The target was the TrbM protein from Burkholderiaceae.

Target sequence: MPSTRHIVAVLIASLLSIPSAMAEDNTEPCGALLCLAGAMIGHGGGGACTGYIDKYFSIISWRHGHMDLGATSANRMSFLNQCPSEDPATKQAVNDRYGTQTAL

Starting nanobody, numbered sequentially along the chain: QWQLVESGGGLVQAGGSLRLSCTASGFTISSAFMGWYRQTAGNEREWVAFIGTRGSTIYADSVKGRFTISRDNAKNTVYLQMNSLKPEDTAVYYCAAFHPLLSRASWGQGTPVTVSS

A model of the two together, with the target as the first chain:
């Protein structure tokens, strides 16, 4: 009875197709960009945005024990640029607003 | 005048599907983030989904896997495909356009959705 091979293959494929943490549209840089853009104009994405925003603000460069604002902003811009599916002008606007901040 | 007009709401049985549309006039959505929100009587508006200018998406946990936001810039329209609908999805659904470079948000009038058990 060859039908058991098809059942096993289908189950394996369906398990592998649910890696929601690795969804391209919801990667950390893209999620952070969308969530920060909404926050910038007063319309956030609620609890789903918390982790993305926290990731962005966790990017801090230090120089002799002090936050290096220029390097922090540049590294945060580099992080946002990892999102290939969003407009460079939006990335710049978000990073101009938040790139040297510690929180919203 | 910048306007957003939602359509496609209505009454549907639980487990059913609806597709909401939101068409912009007076501006192009190509430079805007688009979003869907929903509101029940006596509660704050609840965010449902965002879509970025080039198609990045994020969803509220309560709708992830059931709802899909999409955009068609040629039709100046954003969509919300709602599948596997539940009674708790009953709300007025609002479309929004967000223009970060202009510090501006535009809102539609809303389209009511009722999901009966």
């Amino acid at each position: 009875m060859p039908s058991t091979r098809h059942i096993v293959a289908v189950l394996i494929a369906s398990l592998l197709s649910i890696p929601s943490a690795m969804a391209e549209d919801n990667t950390e840089p893209c999620g952070a960009l969308l969530c920060l853009a909404g926050a910038m104009i007063g319309h956030g994405g609620g609890g789903a945005c918390t982790g993305y925003i926290d990731k962005y603000f966790s990017i801090i460069s230090w120089r002799h024990g002090h936050m290096d604002l220029g390097a922090t902003s540049a590294n945060r811009m580099s992080f946002l640029n990892q999102c290939p599916s969003e407009d460079p002008a939006t990335k710049q606007a978000v990073n101009d607003r938040y790139g040297t901040q510690t929180a919203l | 005048q910048w306007q957003l007009v939602e359509s496609g709401g209505g009454l549907v049985q639980a487990g059913g599907s609806l597709r909401l549309s939101c068409t912009a006039s007076g501006f192009t959505i190509s430079s805007a983030f688009m979003g869907w929100y929903r509101q029940t009587a006596g509660n704050e508006r609840e965010w449902v989904a965002f879509i970025g200018t080039r198609g990045s998406t994020i969803y509220a946990d309560s709708v992830k896997g059931r709802f899909t936001i999409s955009r068609d810039n040629a039709k100046n329209t954003v969509y919300l495909q709602m599948n596997s609908l539940k009674p708790e999805d009953t709300a007025v659904y609002y479309c929004a356009a967000f223009h970060p470079l202009l510090s501006r948000a535009s809102w539609g009038q809303g389209t009511p959705v009722t999901v009966s058990s």

All structures and outcomes here came from computation, and none was measured in an experiment.

## Round 1: G52N, T57S, L101F

We begin with G52N, T57S and L101F, which together made a far poorer predicted binder than the starting design. Binder Gly52 had lain close to target Leu34 and Glu86, and the other two positions had only grazed the surface. The variant could not be placed reliably, so crowding by the new asparagine was just one possible cause. The starting design stayed in place.

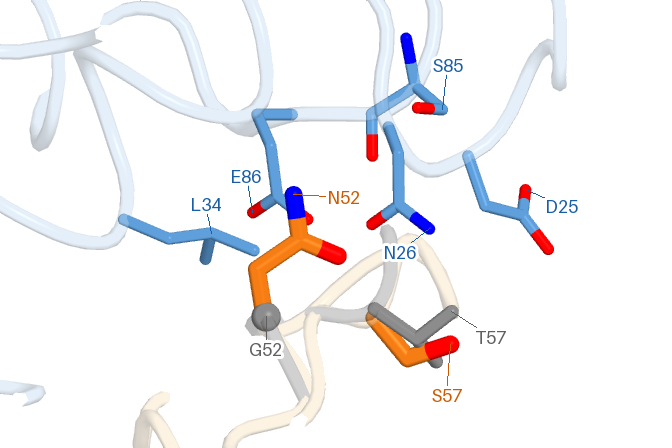
G52N and T57S overlaid on the earlier pose near target Asp25, Leu34 and Glu86, with old side chains gray, new ones orange and target residues blue. Only one of the repeated predictions is pictured each time, with dashes for its possible hydrogen bonds; the text goes by what most predictions agree on, which may be fewer bonds.

## Round 2: S56G, Y59F

With S56G and Y59F, predicted binding was reduced, and neither was kept. Ser56, in the binder's CDR2 loop, had rested against target Cys30 and Glu86, hydrogen bonding to the glutamate through both side chain and backbone. Glycine lost those bonds, which seemed the likelier cause, since binder position 59 hardly reached the target with either residue.

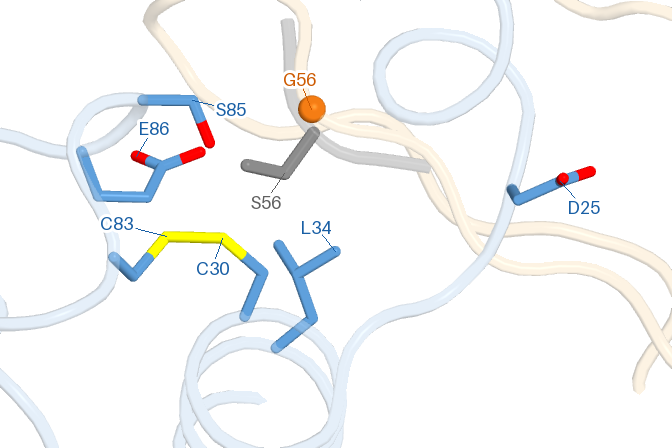
S56G beside target Cys30, Leu34, Ser85 and Glu86.

## Round 3: S31R, I58L, F98L

S31R, I58L and F98L were expected to enhance affinity, and this became the best design so far. The contacts did not really explain why. Binder Arg31 only brushed target Asp87, while binder Arg54 lost its salt bridge to that residue. Leu58 kept target Tyr52 but gave up Gly31 and Leu34, and Leu98 met target Ile41 and His43 just as phenylalanine had.

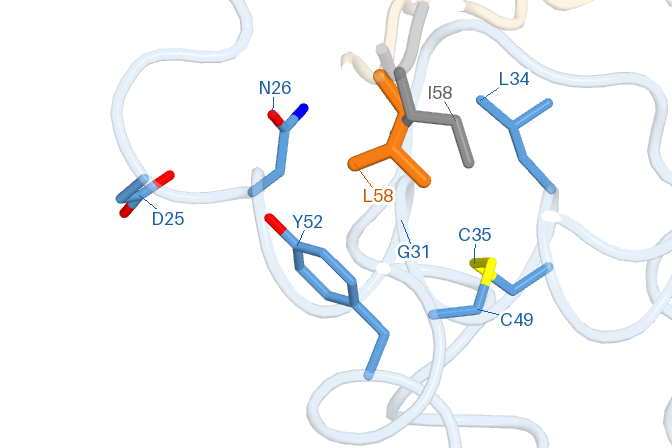
I58L among target Gly31, Leu34 and Tyr52.

## Round 4: F50S, R104F

Next came F50S and R104F, a pair that was predicted to bind worse and was dropped. The ring of binder Phe50 had covered target Leu34, Gly44 and Gly45. Glycines leave the backbone exposed for a broad side chain to lie against, and serine was probably too small and polar for that job. Binder position 104 skimmed target Ile41 both before and after.

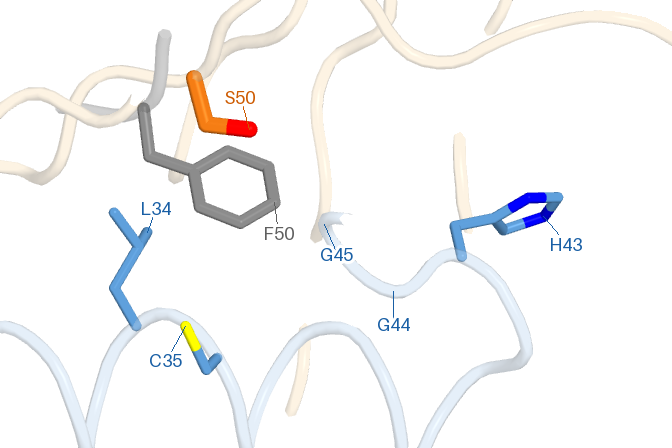
F50S facing target Leu34, Gly44 and Gly45.

## Round 5: F50I, R54Y, L58I, L98V

Combining F50I, R54Y, L58I and L98V greatly reduced predicted binding, so the round 3 design stood. Binder Ile50 held target Leu34 but missed the glycines, and Val98 held target Ile41 but missed His43. Tyr54 lay on target Ser85 and Glu86 as arginine had, and Ile58 actually recovered target Gly31 and Leu34. The shorter reach at positions 50 and 98 may have outweighed that recovery.

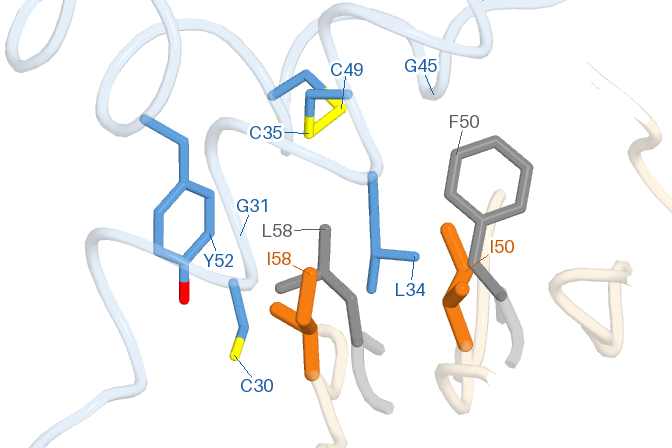
L58I and F50I with target Gly31, Leu34, Gly45 and Tyr52.

## Round 6: R31N, T53L, L58D

The variant carrying R31N, T53L and L58D was much less likely to bind, by the model, and was set aside. No dependable pose emerged, leaving only the old contacts as clues. Leucine lacked the hydroxyl that binder Thr53 had offered target Glu86, and aspartate put a charge where Leu58 had made nonpolar contact with target Tyr52. Either could have been costly.

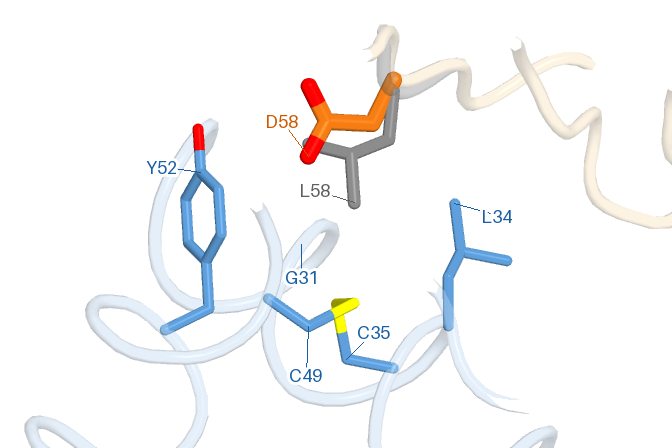
L58D superimposed on the earlier pose, near target Leu34 and Tyr52.

## Round 7: T53S, A105V

T53S with A105V improved predicted binding, and both were carried forward. Binder Ser53 kept the backbone hydrogen bond to target Glu86, while its side chain bonded to Asp87 instead. In CDR3, Ala105 had only skimmed target His43, whereas valine settled against target Ile41. Binder Phe33 and Tyr37 also closed in on Ile41, although some packing was lost elsewhere. Better burial of that hydrophobic residue was a plausible explanation, but neither substitution was tested alone.

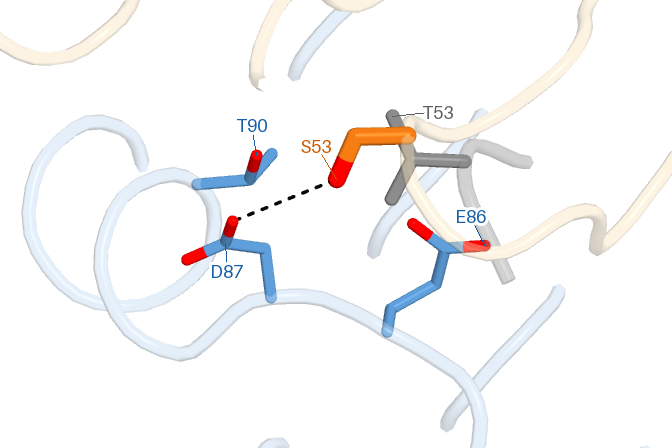
T53S next to target Glu86, Asp87 and Thr90.

## Round 8: R31Y, G52A, R54W, A96I

R31Y, G52A, R54W and A96I gave a poorer predicted binder than the round 7 design and went no further. Binder Arg31 had by now formed a salt bridge with target Asp87, which tyrosine could not replace. Trp54 left target Glu86 and Asp87 for a more hydrophobic patch around Leu33, Leu34 and Cys83. The pose shifted, and binder positions 33, 37 and 96 all came off target Ile41. The new packing apparently did not repay these losses.

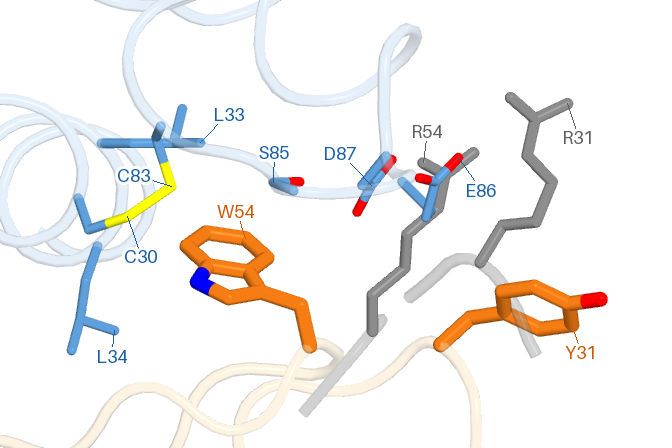
R54W and R31Y with target Leu33, Leu34, Cys83, Glu86 and Asp87.

## Round 9: R31T, H99D, V105F

The set R31T, H99D and V105F was expected to reduce affinity and was not retained. Binder Thr31 lost the salt bridge to target Asp87, and Asp99 made only glancing contact. The larger Phe105 reached both target Ile41 and His43, but binder Phe33 and Ala96 lost their hold on Ile41. The ring may have gained its place at its neighbors' expense, though the missing charge could also have mattered.

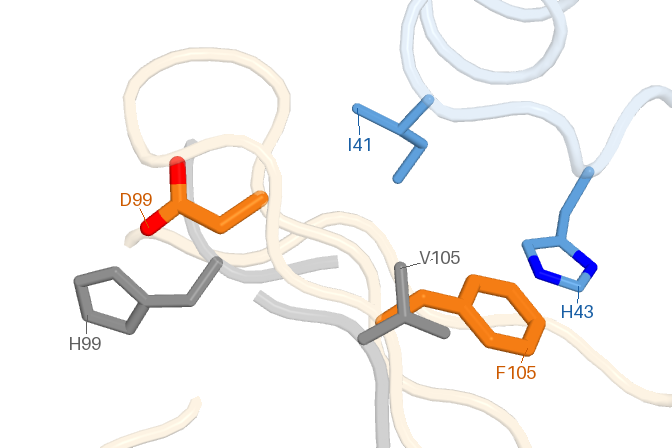
V105F and H99D near target Ile41 and His43, with the old binder overlaid on the new pose.

## Round 10: G52H, G55Q, S56K, P100T

With G52H, G55Q, S56K and P100T, the nanobody was predicted to bind far worse, and all four were discarded. Binder Gly55 and Ser56 had both hydrogen bonded to target Glu86, and Ser56 to Ser85 as well. Those bonds vanished as the pose moved, suggesting that this stretch of CDR2 could not accommodate so much added bulk. Binder Thr100 gained a hydrogen bond to target Thr90, evidently too little to compensate.

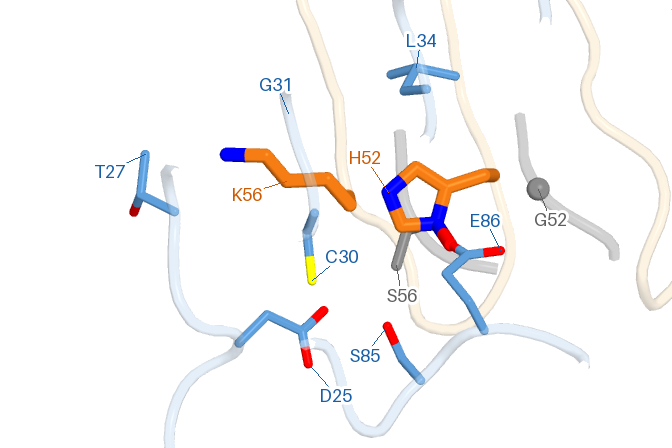
S56K and G52H beside target Asp25, Leu34, Ser85 and Glu86.

## Round 11: L98F, V105L

Two hydrophobic substitutions, L98F and V105L, sharply reduced predicted binding, leaving round 7 the best design so far. Binder Leu98 had nestled against target Ala37 and Met40, but phenylalanine found no lasting contact, while Leu105 simply kept target Ile41. Farther away, binder Ser56 lost its hydrogen bond to target Ser85. Phe98 had made contacts in the starting design, so its fit probably depended on its neighbors, including the size of residue 105.

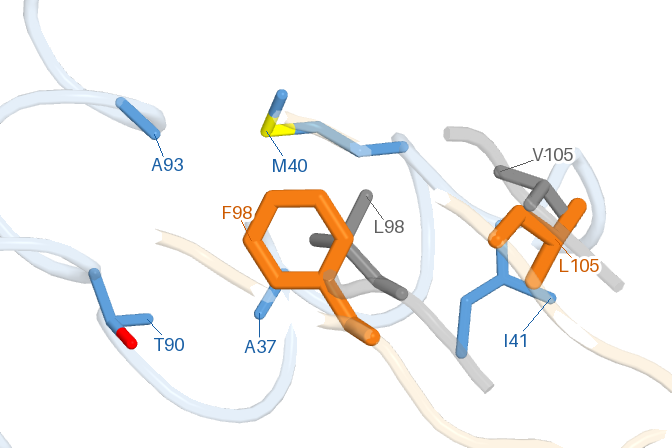
L98F and V105L around target Ala37, Met40 and Ile41.

## Round 12: S56T, H99D, L102I, S103L

S56T, H99D, L102I and S103L produced a better predicted binder, which took over as the best design so far. Binder Thr56 preserved serine's hydrogen bonds to target Ser85 and Glu86 and, with its extra methyl group, added packing against target Cys30. The salt bridge to target Asp87 passed from binder Arg31 to Arg54. Of the CDR3 substitutions, only Leu103 came near the target, at Met40 and Ala93. Threonine thus offered the most visible explanation, though its effect was not isolated.

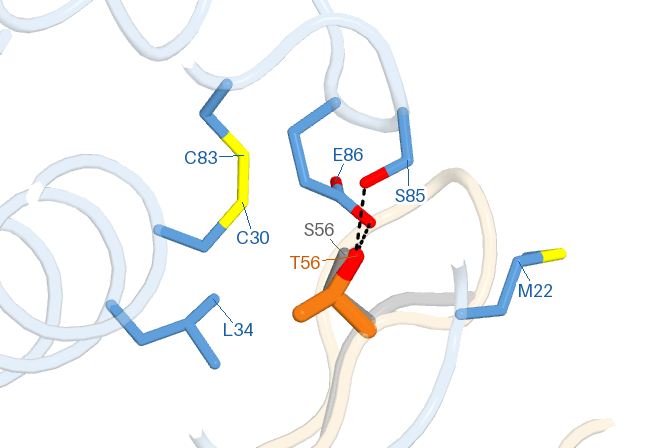
S56T among target Cys30, Leu34, Ser85 and Glu86.

## Round 13: I29V, S53L, T56S, L58D

Against that design, I29V, S53L, T56S and L58D were expected to reduce affinity greatly, and none was kept. The model found no convincing placement. Binder position 29 had been out of contact, and serine had been tolerated at 56, so suspicion fell on Leu53 near target Glu86 and Asp58 near target Tyr52. The same pair had appeared in round 6, and their effects could not be separated.

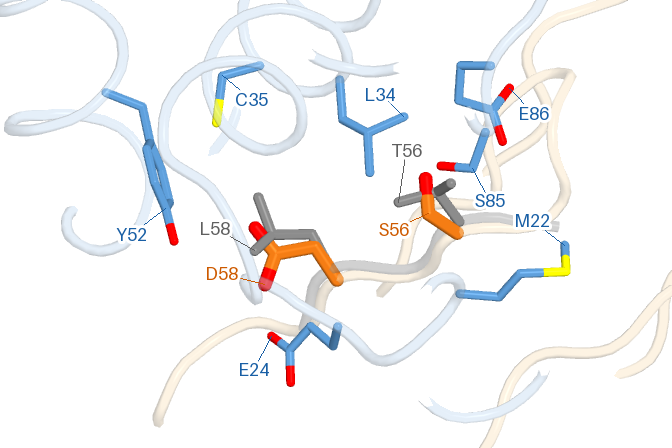
T56S and L58D mapped onto the earlier pose, with target Leu34, Tyr52 and Glu86.

## Round 14: F33H, V105T

F33H and V105T made a much poorer predicted binder and were rejected. Binder Phe33 had spanned Leu34, Ala37, Gly38 and Ile41 on a helical face of the target, whereas histidine retained only Leu34. Thr105, similar to valine in shape but more polar, moved from target Ile41 to His43, and binder Arg54 lost its salt bridge. This largely nonpolar face seemed ill suited to polar replacements.

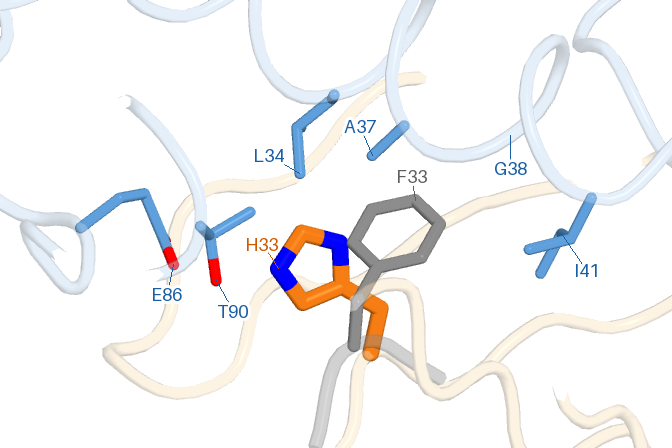
F33H against target Leu34, Ala37, Gly38 and Ile41.

## Round 15: S53K, R54L, G55H, T56R

Predicted binding was reduced by S53K, R54L, G55H and T56R, so the round 12 design remained. Binder Lys53 took over the salt bridge to target Asp87, and Arg56 hydrogen bonded to target Asn26 and Ser85. Yet the whole segment lost its hydrogen bonds to target Glu86. New polar contacts, it appeared, could not stand in for that network.

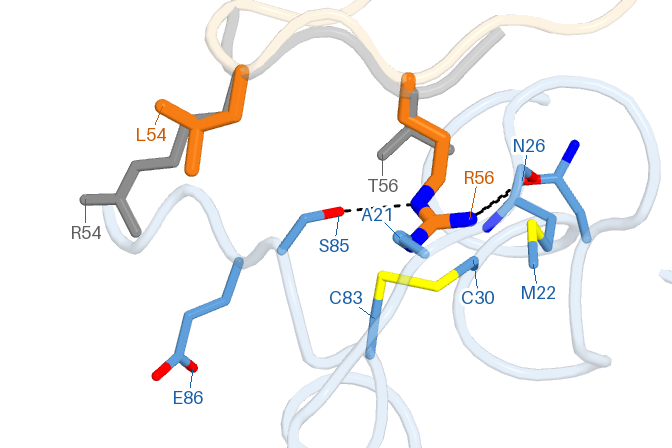
T56R and R54L with target Asn26, Cys30, Ser85 and Glu86.

## Round 16: F33L, T57K, L58N, L101W

By the model, F33L, T57K, L58N and L101W left the nanobody far less likely to bind, and they were dropped. With no trustworthy pose, the cause stayed uncertain. Binder Leu33 may have covered less of the target helix than phenylalanine, Asn58 offered target Tyr52 a polar partner, and Trp101 added bulk where leucine had met target Ala89.

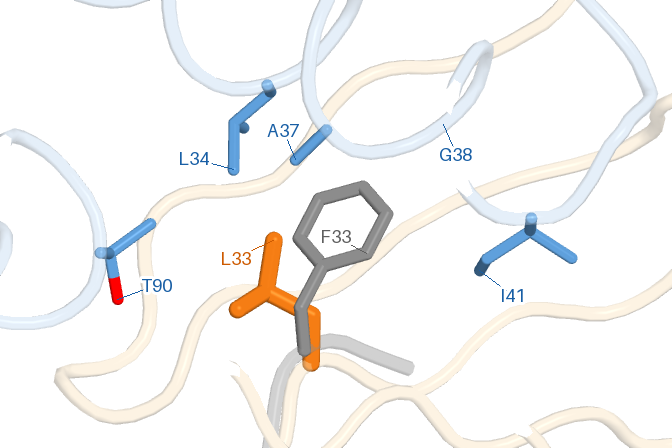
F33L placed on the earlier pose, near target Leu34, Ala37, Gly38 and Ile41.

## Round 17: F50T, G52L, L58Y, L98D

The combination F50T, G52L, L58Y and L98D was predicted to bind much worse and was not adopted. Here too the complex could not be modelled with confidence. Threonine removed the binder ring that had covered target Leu34, Gly38 and Gly45, and aspartate brought a charge to the site facing target Met40 and Ile41. Both looked unfavorable, and larger residues at binder positions 52 and 58 might have added crowding.

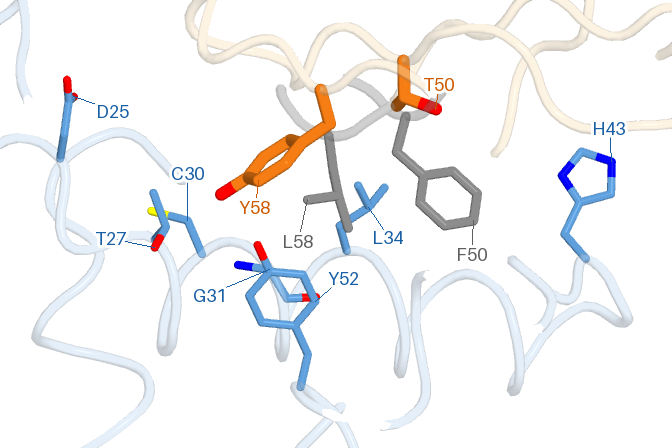
L58Y and F50T overlaid on the earlier pose, with target Gly31, Leu34, His43 and Tyr52.

## Round 18: S53R, R54S

S53R and R54S, a swap of neighbors, reduced predicted binding and were not kept. Binder Arg53 still supplied a salt bridge to target Asp87, both backbones still bonded to target Glu86, and Ser54 added a hydrogen bond to the backbone of target Ser85. The contacts explained little, although the broader packing of arginine at position 54 may have counted.

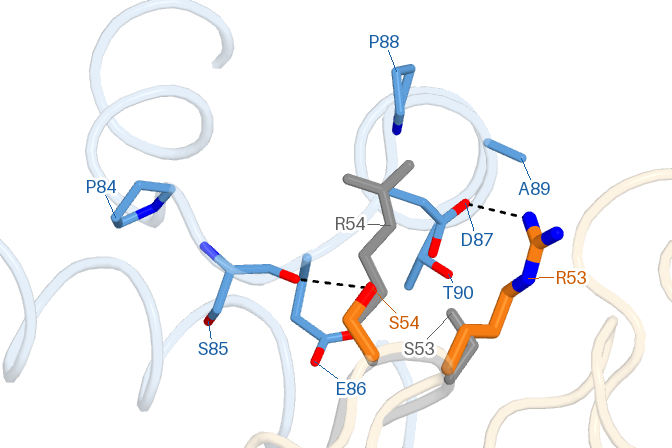
R54S and S53R along target Ser85, Glu86 and Asp87.

## Round 19: F33R, A96V, L98D

F33R, A96V and L98D were expected to reduce affinity substantially and were discarded. Binder Arg33 hydrogen bonded to the target backbone at Leu34 and His43 but abandoned Ala37, Gly38 and Ile41. Val96 slipped off target Ile41, and Asp98 bonded to target His43 while losing Met40. Stripping water from charged groups is costly, and the new bonds probably could not offset both that cost and the lost packing.

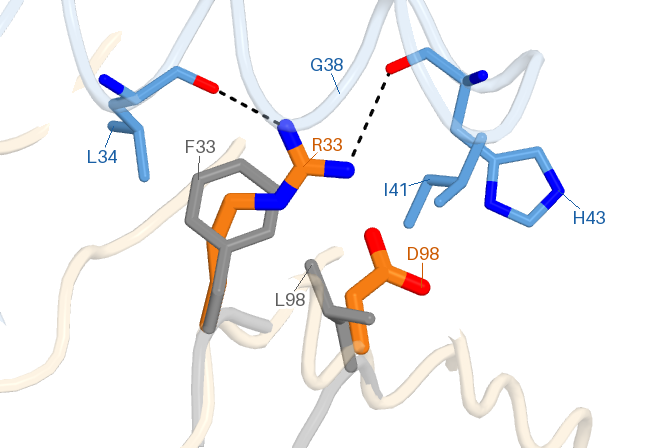
F33R and L98D near target Leu34, Gly38, Ile41 and His43, with the old binder superimposed on the new pose.

## What the predictions favored

The best design overall came from round 12. It carried S31R, T53S, S56T, I58L, F98L, H99D, L102I, S103L and A105V, and was a far better predicted binder than the start, with a confidently modelled interface.

Final sequence: QWQLVESGGGLVQAGGSLRLSCTASGFTISRAFMGWYRQTAGNEREWVAFIGSRGTTLYADSVKGRFTISRDNAKNTVYLQMNSLKPEDTAVYYCAALDPLILRVSWGQGTPVTVSS

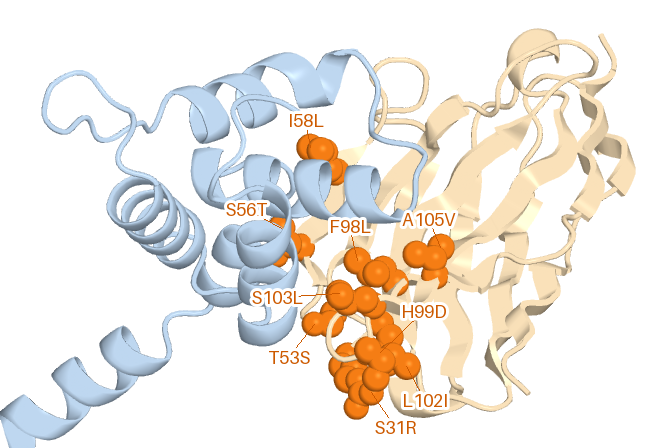
The final complex, with the target pale blue, the binder pale orange and side chains that differ from the start as orange spheres.

So what did this target ask of a binder? First, the predictions favored a fitted hydrophobic cover for its helical surface. Binder Phe33 and Phe50 lay over target Leu34 and Gly38, and Leu58 met target Tyr52. Modestly sized Ala96, Leu98 and Val105 surrounded target Ile41, helped by framework Tyr37 and Trp107, which also held target His43.

Second, they favored a CDR2 that hydrogen bonded to the target's acidic loop at Glu86. That meant small residues at binder positions 52, 53 and 55, a small hydroxyl-bearing side chain at 56, and arginine at 54 within reach of target Asp87.

They disfavored designs with polar or charged residues at binder positions 33, 50, 58 or 98, extra bulk around target Ile41, or large side chains in place of the small ones in CDR2. Because the substitutions always came in groups, these patterns were better supported than any claim about a single residue.